The starting design is an antibody Fv modelled against a plasmid stabilization protein from the Bacteroidota/Chlorobiota group.

Target sequence: MYSIEVKKSALKELAQITLPYSRKIVEAIDNLATNPRPEGVKKLKGEEAFRIRVADYRIIYTIEDVIKIVEVQRIRHRKDAYKG

Starting design: VH: QVQLVQSGAEVKKPGSSVKVSCKASGGDFDGAVIGWVRQAPGQGLEWVGSVIFLIGLPNYARKFQGRVTITADKSSNIAYMELTSLRFEDTAVYYCARGRSGNGLTIREWLASALDVWGQGTTVTVSS VL: QSALTQPPSASGSPGQSVTISCTGTYNNIGPDNGVSWYQQHAGKVPKLMIFEDSKRPSGVPDRFSGSKSGNTASLTVSGLQAEDEADYYCSSYDYSLKYAVFGGGTKLTVL

Predicted structure:
């Protein structure tokens, strides 16, 4: 089972998301502990990160298989995914 | 200093409802869990449920499922616990408590936090 | 019913050591569960003494120590003092239930 870590910046992004979407996002993140590469996952070009989708949100995370850590980097709405 | 201040004592009739407030002050509650624990006279501590404060996501002990609602108001830093269909055995002191948070927060910390700051308790007496 | 089992009472003389046990299952006391211990004096609010099996919050004396082996956690109080007389509760998160559980409590008497 992988340990789940959430960057403080990603936690702040989650704080701006209301129910029911915040619950769906938390559930998707928790599921990464048992399956860090779920169906529909995409590896991002240009960085060592993965993306899953929950409704209109994208959850961007890294996987460290040797030490079994998933770290959530950012949570972005589809329209905001390319902002810096 | 982080503080939790609860609403005052309540005397209620069987079948009624009670809503206890828990105001948090003196700290950052991002990533905090507010837990609710009760203690009947002469008895031990019993978990009621909690809310992840930042996102308003509750969880409830099975015993209270369907009778309890736990909420958080981020704008005022107040958590609430409402218990409905009160019974004589619901007579207890109800505590709110903050789940301990660290710098690099994890989902596990949200679900499994130790309770490091406690409110003063709210006595709820159910009598006819 | 998920239960953490504690002895209902324990006792020791001033200066002795006492160990209070807390036994659970794989789902609530295991490799991935942090065990917490709370002290409650009569008429007072509970106070966190140990978290994550063995860590002490700031201000808790080092004569309070925690350990875990298999599905049993232990709180050891060494150098007993009269002020240690209180009720002690263990607690952990149960991954099957998905919420915290408490032990039934142990009344520690200093003789």
């Amino acid at each position: 089972m992988y340990s789940i870590e959430v960057k403080k910046s990603a936690l702040k992004e989650l704080a701006q998301i209301t129910l029911p979407y915040s619950r769906k996002i938390v559930e998707a993140i928790d599921n990464l502990a048992t399956n860090p590469r779920p169906e529909g996952v995409k590896k991002l070009k240009g960085e060592e990160a993965f993306r899953i989708r929950v409704a209109d949100y994208r959850i961007i995370y890294t996987i460290e298989d040797v030490i079994k850590i998933v770290e959530v980097q950012r949570i972005r709405h589809r329209k905001d995914a390319y902002k810096g | 200093q982080v503080q939790l201040v609860q609403s005052g004592a309540e005397v209620k009739k069987p079948g009624s409802s009670v809503k206890v407030s828990c105001k948090a002050s003196g700290g950052d509650f991002d990533g905090a869990v507010i837990g609710w624990v009760r203690q009947a006279p002469g008895q031990g501590l019993e978990w009621v449920g909690s809310v992840i404060f930042l996102i308003g996501l509750p969880n409830y002990a099975r015993k209270f499922q369907g009778r309890v609602t736990i909420t958080a108001d981020k704008s005022s830093n107040i958590a609430y616990m409402e218990l409905t269909s009160l019974r004589f055995e619901d007579t207890a002191v109800y505590y709110c408590a903050r789940g301990r948070s660290g710098n690099g927060l994890t989902i596990r910390e949200w679900l499994a936090s130790a309770l490091d700051v406690w409110g003063q308790g709210t006595t709820v007496t159910v009598s006819s | 019913q998920s239960a953490l089992t504690q002895p209902p009472s324990a006792s020791g003389s001033p200066g002795q050591s006492v160990t209070i046990s807390c036994t659970g299952t794989y789902n609530n006391i295991g490799p991935d569960n942090g065990v917490s211990w709370y002290q409650q004096h009569a008429g007072k609010v509970p106070k966190l003494m140990i978290f994550e099996d063995s860590k002490r919050p700031s201000g808790v004396p080092d004569r309070f120590s925690g350990s875990k082996s298999g599905n049993t956690a232990s709180l050891t109080v060494s150098g007993l003092q009269a002020e240690d007389e209180a009720d002690y509760y263990c607690s952990s998160y149960d991954y099957s239930l998905k919420y915290a559980v408490f032990g039934g409590g142990t009344k520690l008497t200093v003789l």

Heavy and light chain residues carry the prefixes H: and L:, target residues have none, and numbering is sequential along each chain. All structures and changes in binding described here are computed predictions, not measurements.

The Fv rests mainly on two heavy chain loops. In CDR-H2, H:L54 and H:I55 cover L11, L14 and A15 on one target helix, while H:L57 lies against R23 and V26. CDR-H3 follows the target's N-terminal strand: H:L105 pairs backbones with V6, H:T106 contacts I4 and E5, and H:I107 bridges V6 and the helical residue I29. H:L105 and H:W110 also touch L11, and framework residue H:K74 hydrogen-bonds to the A15 backbone.

## Trial 1: Positions 54 and 55

H:L54->V + H:I55->G comes out behind the starting design in the prediction. The original side chains cover L11, L14 and A15, whereas the variant cannot be placed reliably. Valine is shorter and glycine has no side chain, so the pair probably leaves this nonpolar patch underfilled.

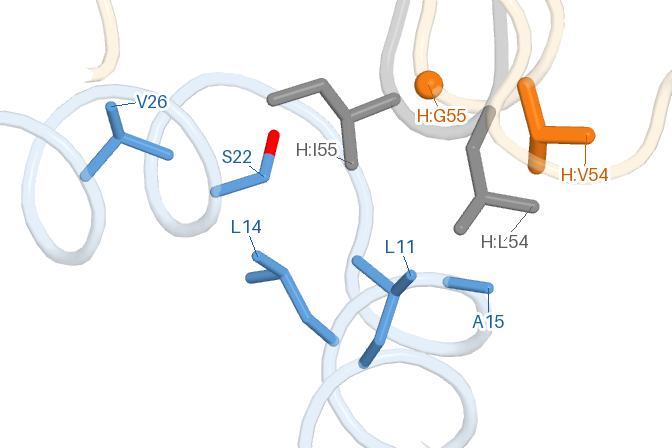
H:L54->V + H:I55->G laid onto the earlier pose near L11, L14 and A15, with old side chains gray, new ones orange and target residues blue. Only one of the repeated predictions is pictured each time, with dashes for its possible hydrogen bonds; the text goes by what most predictions agree on, which may be fewer bonds.

## Trial 2: Phenylalanine and threonine in CDR-H2

With H:L54->F + H:I55->T, the design falls behind in the prediction, and its placement is uncertain. A rigid ring may suit L11 and A15 less well than leucine, or threonine may be too small and polar for L14. The trial cannot separate these explanations.

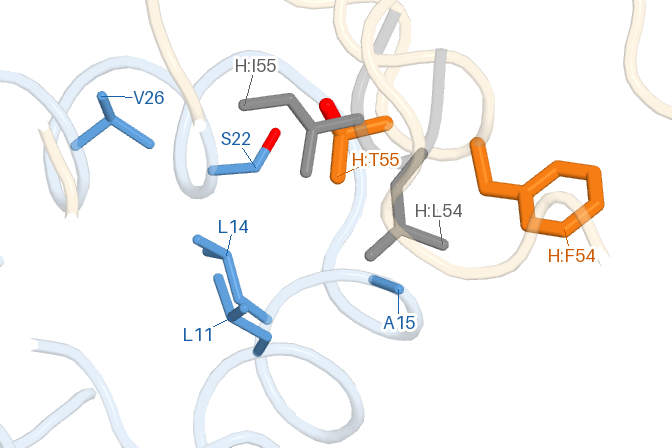
H:L54->F + H:I55->T beside L11, L14 and A15.

## Trial 3: Positions 57 and 105

The prediction puts H:L57->G + H:L105->W behind the running best. No dependable binding geometry emerges. Glycine gives up the side chain that lay on R23 and V26, while tryptophan may crowd the spot where H:L105 met L11 and the V6 backbone.

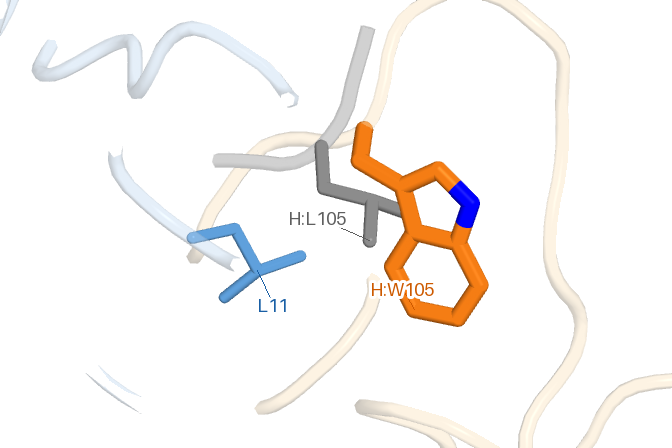
H:L105->W laid onto the earlier pose beside L11.

## Trial 4: Positions 57, 106 and 111

H:L57->R + H:T106->K + H:L111->F also comes out behind in the prediction, with no settled pose. Arginine brings positive charge to a position facing R23, which could cause repulsion. However, lysine also replaces the threonine on I4 and E5, and phenylalanine enlarges a residue that only grazed D30.

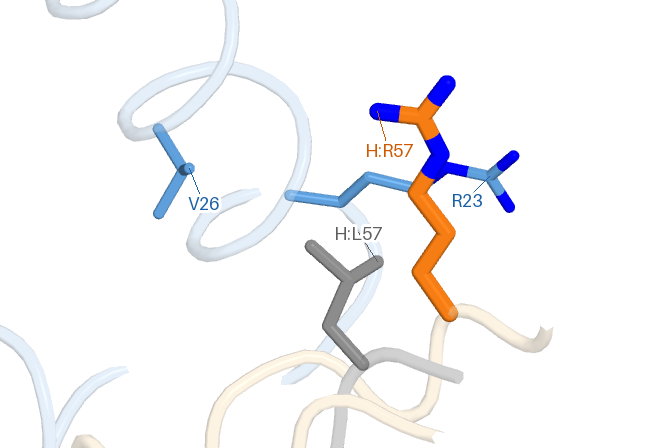
H:L57->R near R23 and V26.

## Trial 5: Tyrosine and tryptophan in CDR-H2

H:L54->Y + H:I55->W lands behind in the prediction. Where the aliphatic pair sat on L11, L14 and A15, the aromatic pair finds no clear fit. With the first two trials, this suggests that the patch is sensitive to shape as well as hydrophobicity.

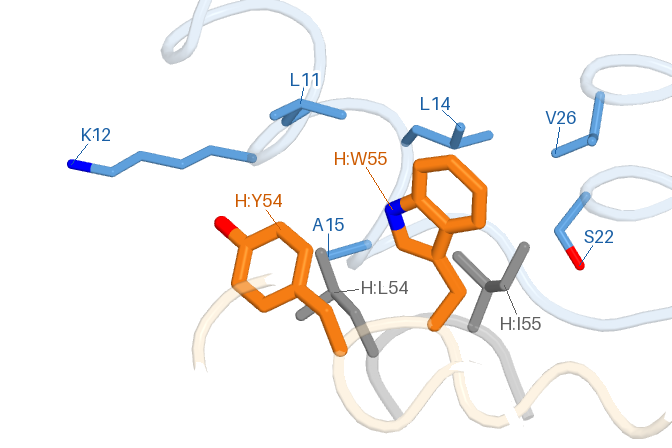
H:L54->Y + H:I55->W around L11, L14 and A15.

## Trial 6: Positions 31, 54 and 57

For H:G31->A + H:L54->W + H:L57->R, the prediction is again behind the starting design, and the docking is unresolved. H:G31 had no consistent contact, so bulk over L11 and A15 or charge beside R23 seems the likelier cause.

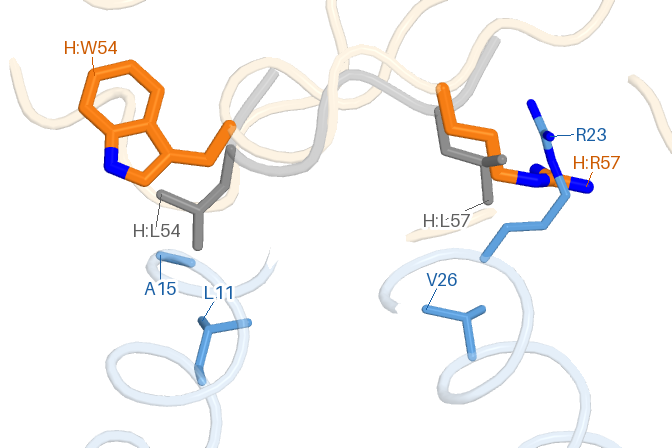
H:L54->W + H:L57->R laid onto the earlier pose near L11, A15, R23 and V26.

## Trial 7: Positions 103 and 107

H:N103->Q + H:I107->H comes out about level in the prediction. Glutamine brushes V6 and K8, where asparagine made no lasting contact. The more polar histidine leaves V6 and I29 for D30, H:W110 gains V26, and H:L105 loses L11. These exchanges appear to cancel, and the starting design remains the running best.

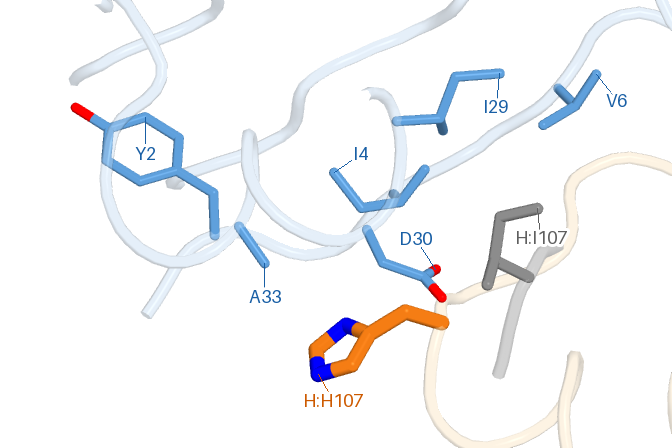
H:I107->H among V6, I29 and D30.

## Trial 8: Positions 103 and 109

H:N103->S + H:E109->Q comes out far ahead in the prediction and becomes the running best. Neither position holds a steady target contact before or after, so direct contacts do not explain the gain. A smaller side chain and the loss of a negative charge may change how CDR-H3 settles.

The pose does shift. H:D28 forms a salt bridge with K8, and H:L105 moves from L11 to M1 and S3, now pairing backbones with I4. H:T106 leaves I4 and lies against D30.

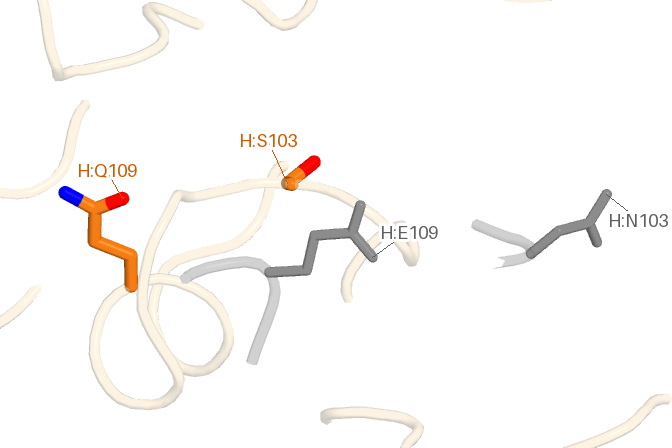
H:N103->S + H:E109->Q, with the old binder laid onto the new pose and no target residue close enough to draw.

## Trial 9: The light chain

L:D32->I + L:Y95->M leaves the prediction essentially unchanged and is not kept. Both original residues touch M1. Isoleucine preserves that contact while methionine loses it, so either the effects offset each other or this edge of the interface is tolerant.

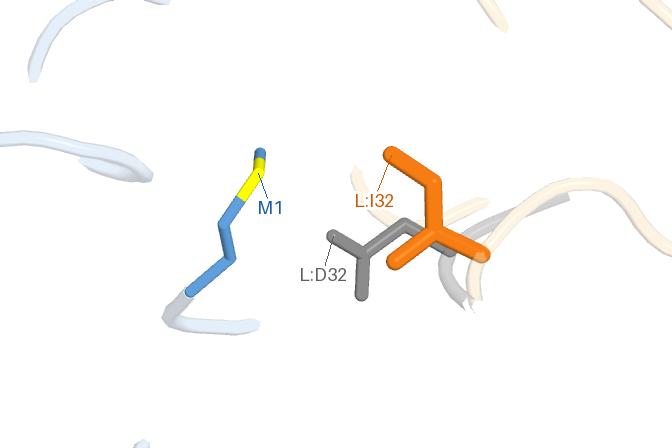
L:D32->I next to M1.

## Trial 10: Positions 28, 54 and 105

H:D28->S + H:L54->R + H:L105->V falls far behind in the prediction. Serine loses the salt bridge to K8, and arginine only skims L11, K12 and A15, where leucine fitted closely. Valine gives up M1, S3 and the backbone bond to I4. The pose shifts, and any of these losses could contribute.

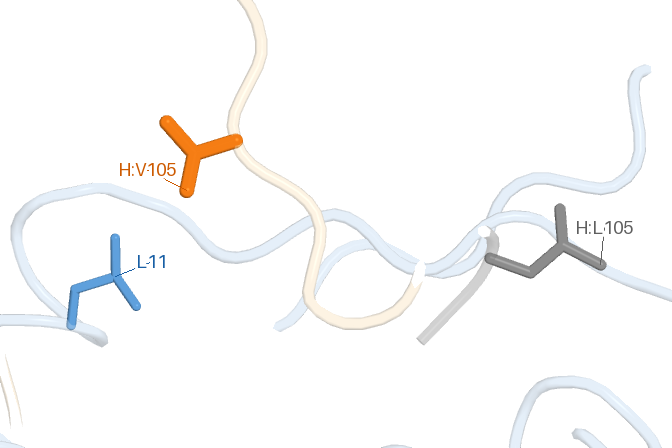
H:L105->V near L11, with the old binder laid onto the new pose.

## Trial 11: Positions 57, 106 and 110

The prediction places H:L57->E + H:T106->Y + H:W110->V far behind, without a trustworthy pose. Glutamate might complement R23 but is a poor partner for nonpolar V26. Tyrosine adds bulk where threonine met D30, and valine removes the broad ring that covered V6.

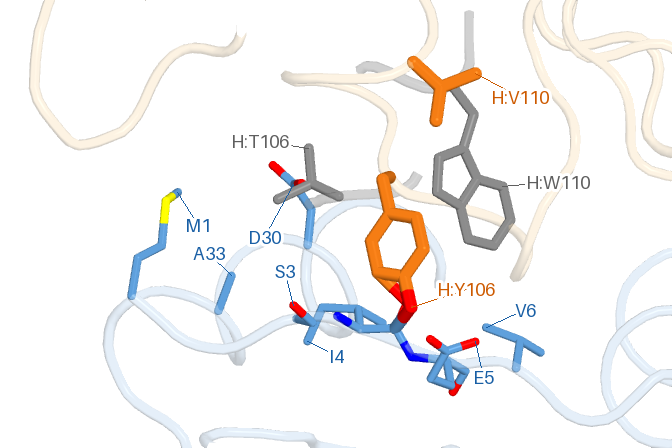
H:T106->Y + H:W110->V near I4, V6 and D30.

## Trial 12: Heavy 28 and light 32

H:D28->E + L:D32->L comes out behind in the prediction. Glutamate keeps the charge but loses the salt bridge to K8, suggesting that side chain length matters to that pairing. Leucine also makes slighter contact with M1 than aspartate did.

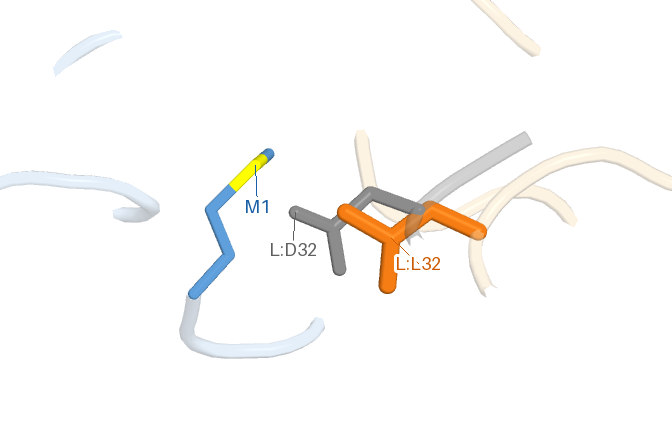
L:D32->L next to M1.

## Trial 13: Positions 31 and 107

H:G31->E + H:I107->F moves ahead in the prediction, and both replacements are carried forward. Glycine only grazed L11, whereas glutamate rests against the oppositely charged K8. Phenylalanine keeps isoleucine's contacts with V26 and I29 and its backbone hydrogen bond to D30, and extends its packing to V6, L11, L14 and D30. The ring appears to fill a hydrophobic pocket between the strand and the helices.

Nearby, H:S103 now hydrogen-bonds to E5, and the H:G104 backbone bonds to I4 and E5. H:L105 releases M1 and S3, and H:W110 releases V6.

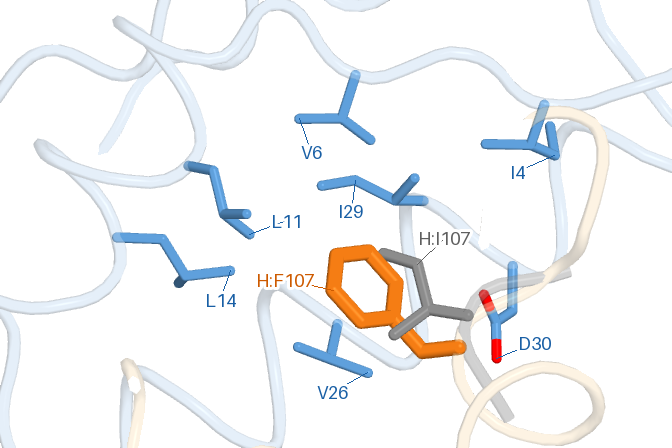
H:I107->F among V6, L11, L14, V26 and I29.

## Trial 14: Heavy 107 and light 95

With H:F107->L + L:Y95->R, the design drops far behind in the prediction. Leucine keeps the backbone bond to D30 but contacts only I4 and V26 otherwise, and the bonds from H:S103 and H:G104 to the strand disappear. Arginine loses tyrosine's contact with M1. Since losing that contact accompanied little change in trial 9, the underfilled pocket is the likelier cause.

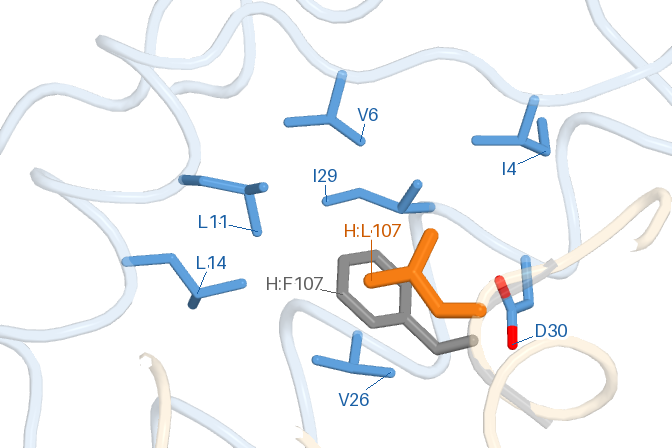
H:F107->L among I4, V6, L11, V26 and I29.

## Trial 15: Positions 104 and 107

H:G104->P + H:F107->H comes out far behind in the prediction. Proline, which has no backbone NH, rests on E5 without glycine's hydrogen bonds. Histidine bonds to D30 and the I4 backbone but abandons phenylalanine's pocket contacts. As the pose shifts, H:L105 and H:W110 return to V6, while H:S103 loses E5, and H:T106 and H:R108 lose D30. Histidine may have cost little in trial 7 because there was no phenylalanine packing to lose.

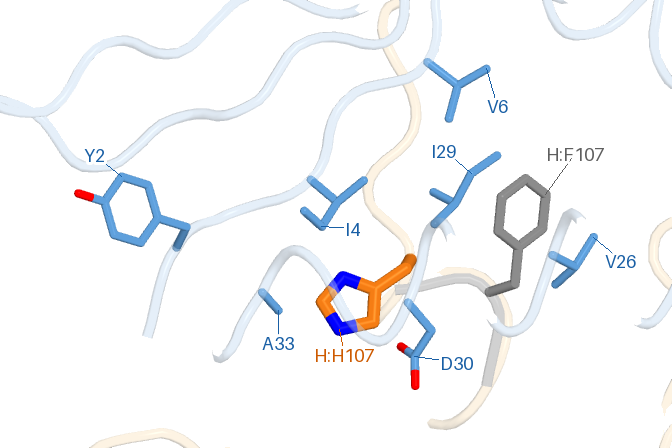
H:F107->H near I4, V6, I29 and D30.

## Trial 16: Positions 54 and 57

H:L54->Y + H:L57->W ends up far behind in the prediction. Tyrosine loses L11 and K12 and only brushes A15. Tryptophan retains leucine's contacts with R23 and V26, but the neighboring H:P58 loses its backbone bond to R23. The larger rings may keep CDR-H2 from seating closely.

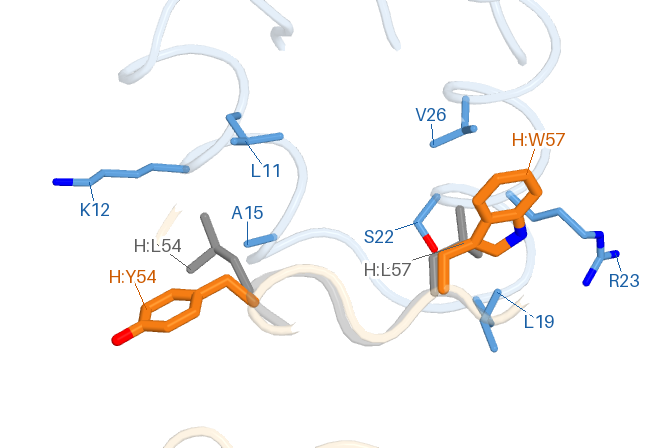
H:L54->Y + H:L57->W near L11, A15, R23 and V26.

## Trial 17: Heavy 54 and 58, light 32

H:L54->I + H:P58->T + L:D32->Y comes out ahead in the prediction, and all three are kept. Isoleucine touches L11, K12 and A15 more lightly than leucine, threonine lacks proline's backbone bond to R23, and H:L57 also lets go of R23. Tyrosine keeps the contact with M1. These contacts do not account for the gain, though a ring may suit methionine better than aspartate does.

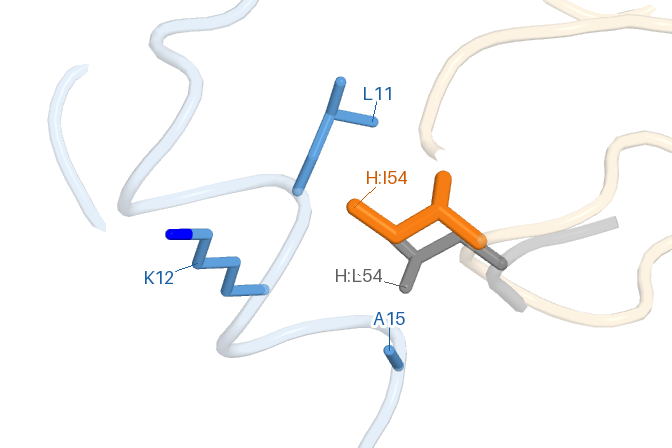
H:L54->I beside L11, K12 and A15.

## The resulting design

The overall best is the trial 17 design, which has a confidently modelled interface and comes out far ahead of the start in the prediction. It carries H:G31->E + H:L54->I + H:P58->T + H:N103->S + H:I107->F + H:E109->Q + L:D32->Y.

Final design: VH: QVQLVQSGAEVKKPGSSVKVSCKASGGDFDEAVIGWVRQAPGQGLEWVGSVIFIIGLTNYARKFQGRVTITADKSSNIAYMELTSLRFEDTAVYYCARGRSGSGLTFRQWLASALDVWGQGTTVTVSS VL: QSALTQPPSASGSPGQSVTISCTGTYNNIGPYNGVSWYQQHAGKVPKLMIFEDSKRPSGVPDRFSGSKSGNTASLTVSGLQAEDEADYYCSSYDYSLKYAVFGGGTKLTVL

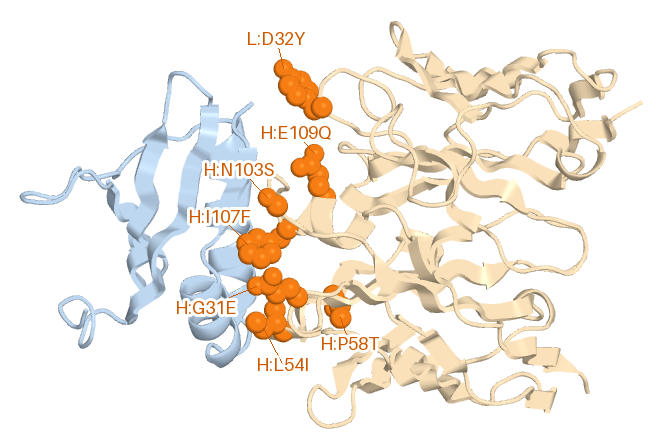
The final complex, with the target pale blue, the binder pale orange and side chains that differ from the start as orange spheres.

## What this target wants

The predictions favor a large nonpolar ring at H:107, filling the space among V6, L11, L14, V26 and I29. Around it they favor a small polar H:S103 bonded to E5, and H:G104 with its backbone free to bond with I4 and E5. On the helical side, H:T106 rests on D30, while positively charged H:R108 bonds to D30 through its backbone and forms a salt bridge with E27. The neutral H:Q109, introduced with H:S103, shows that positions without direct contacts also deserve attention.

In CDR-H2 the predictions favor medium aliphatic side chains: H:I55 over L11, L14 and A15, H:L57 on V26, and leucine or isoleucine at H:54. H:E31 and H:W110 add cover on L11, and L:Y32 meets M1.

The choices to avoid, each tested only in combination, are aromatic, charged or smaller residues at those CDR-H2 positions, proline at H:104, and leucine or histidine in place of H:F107.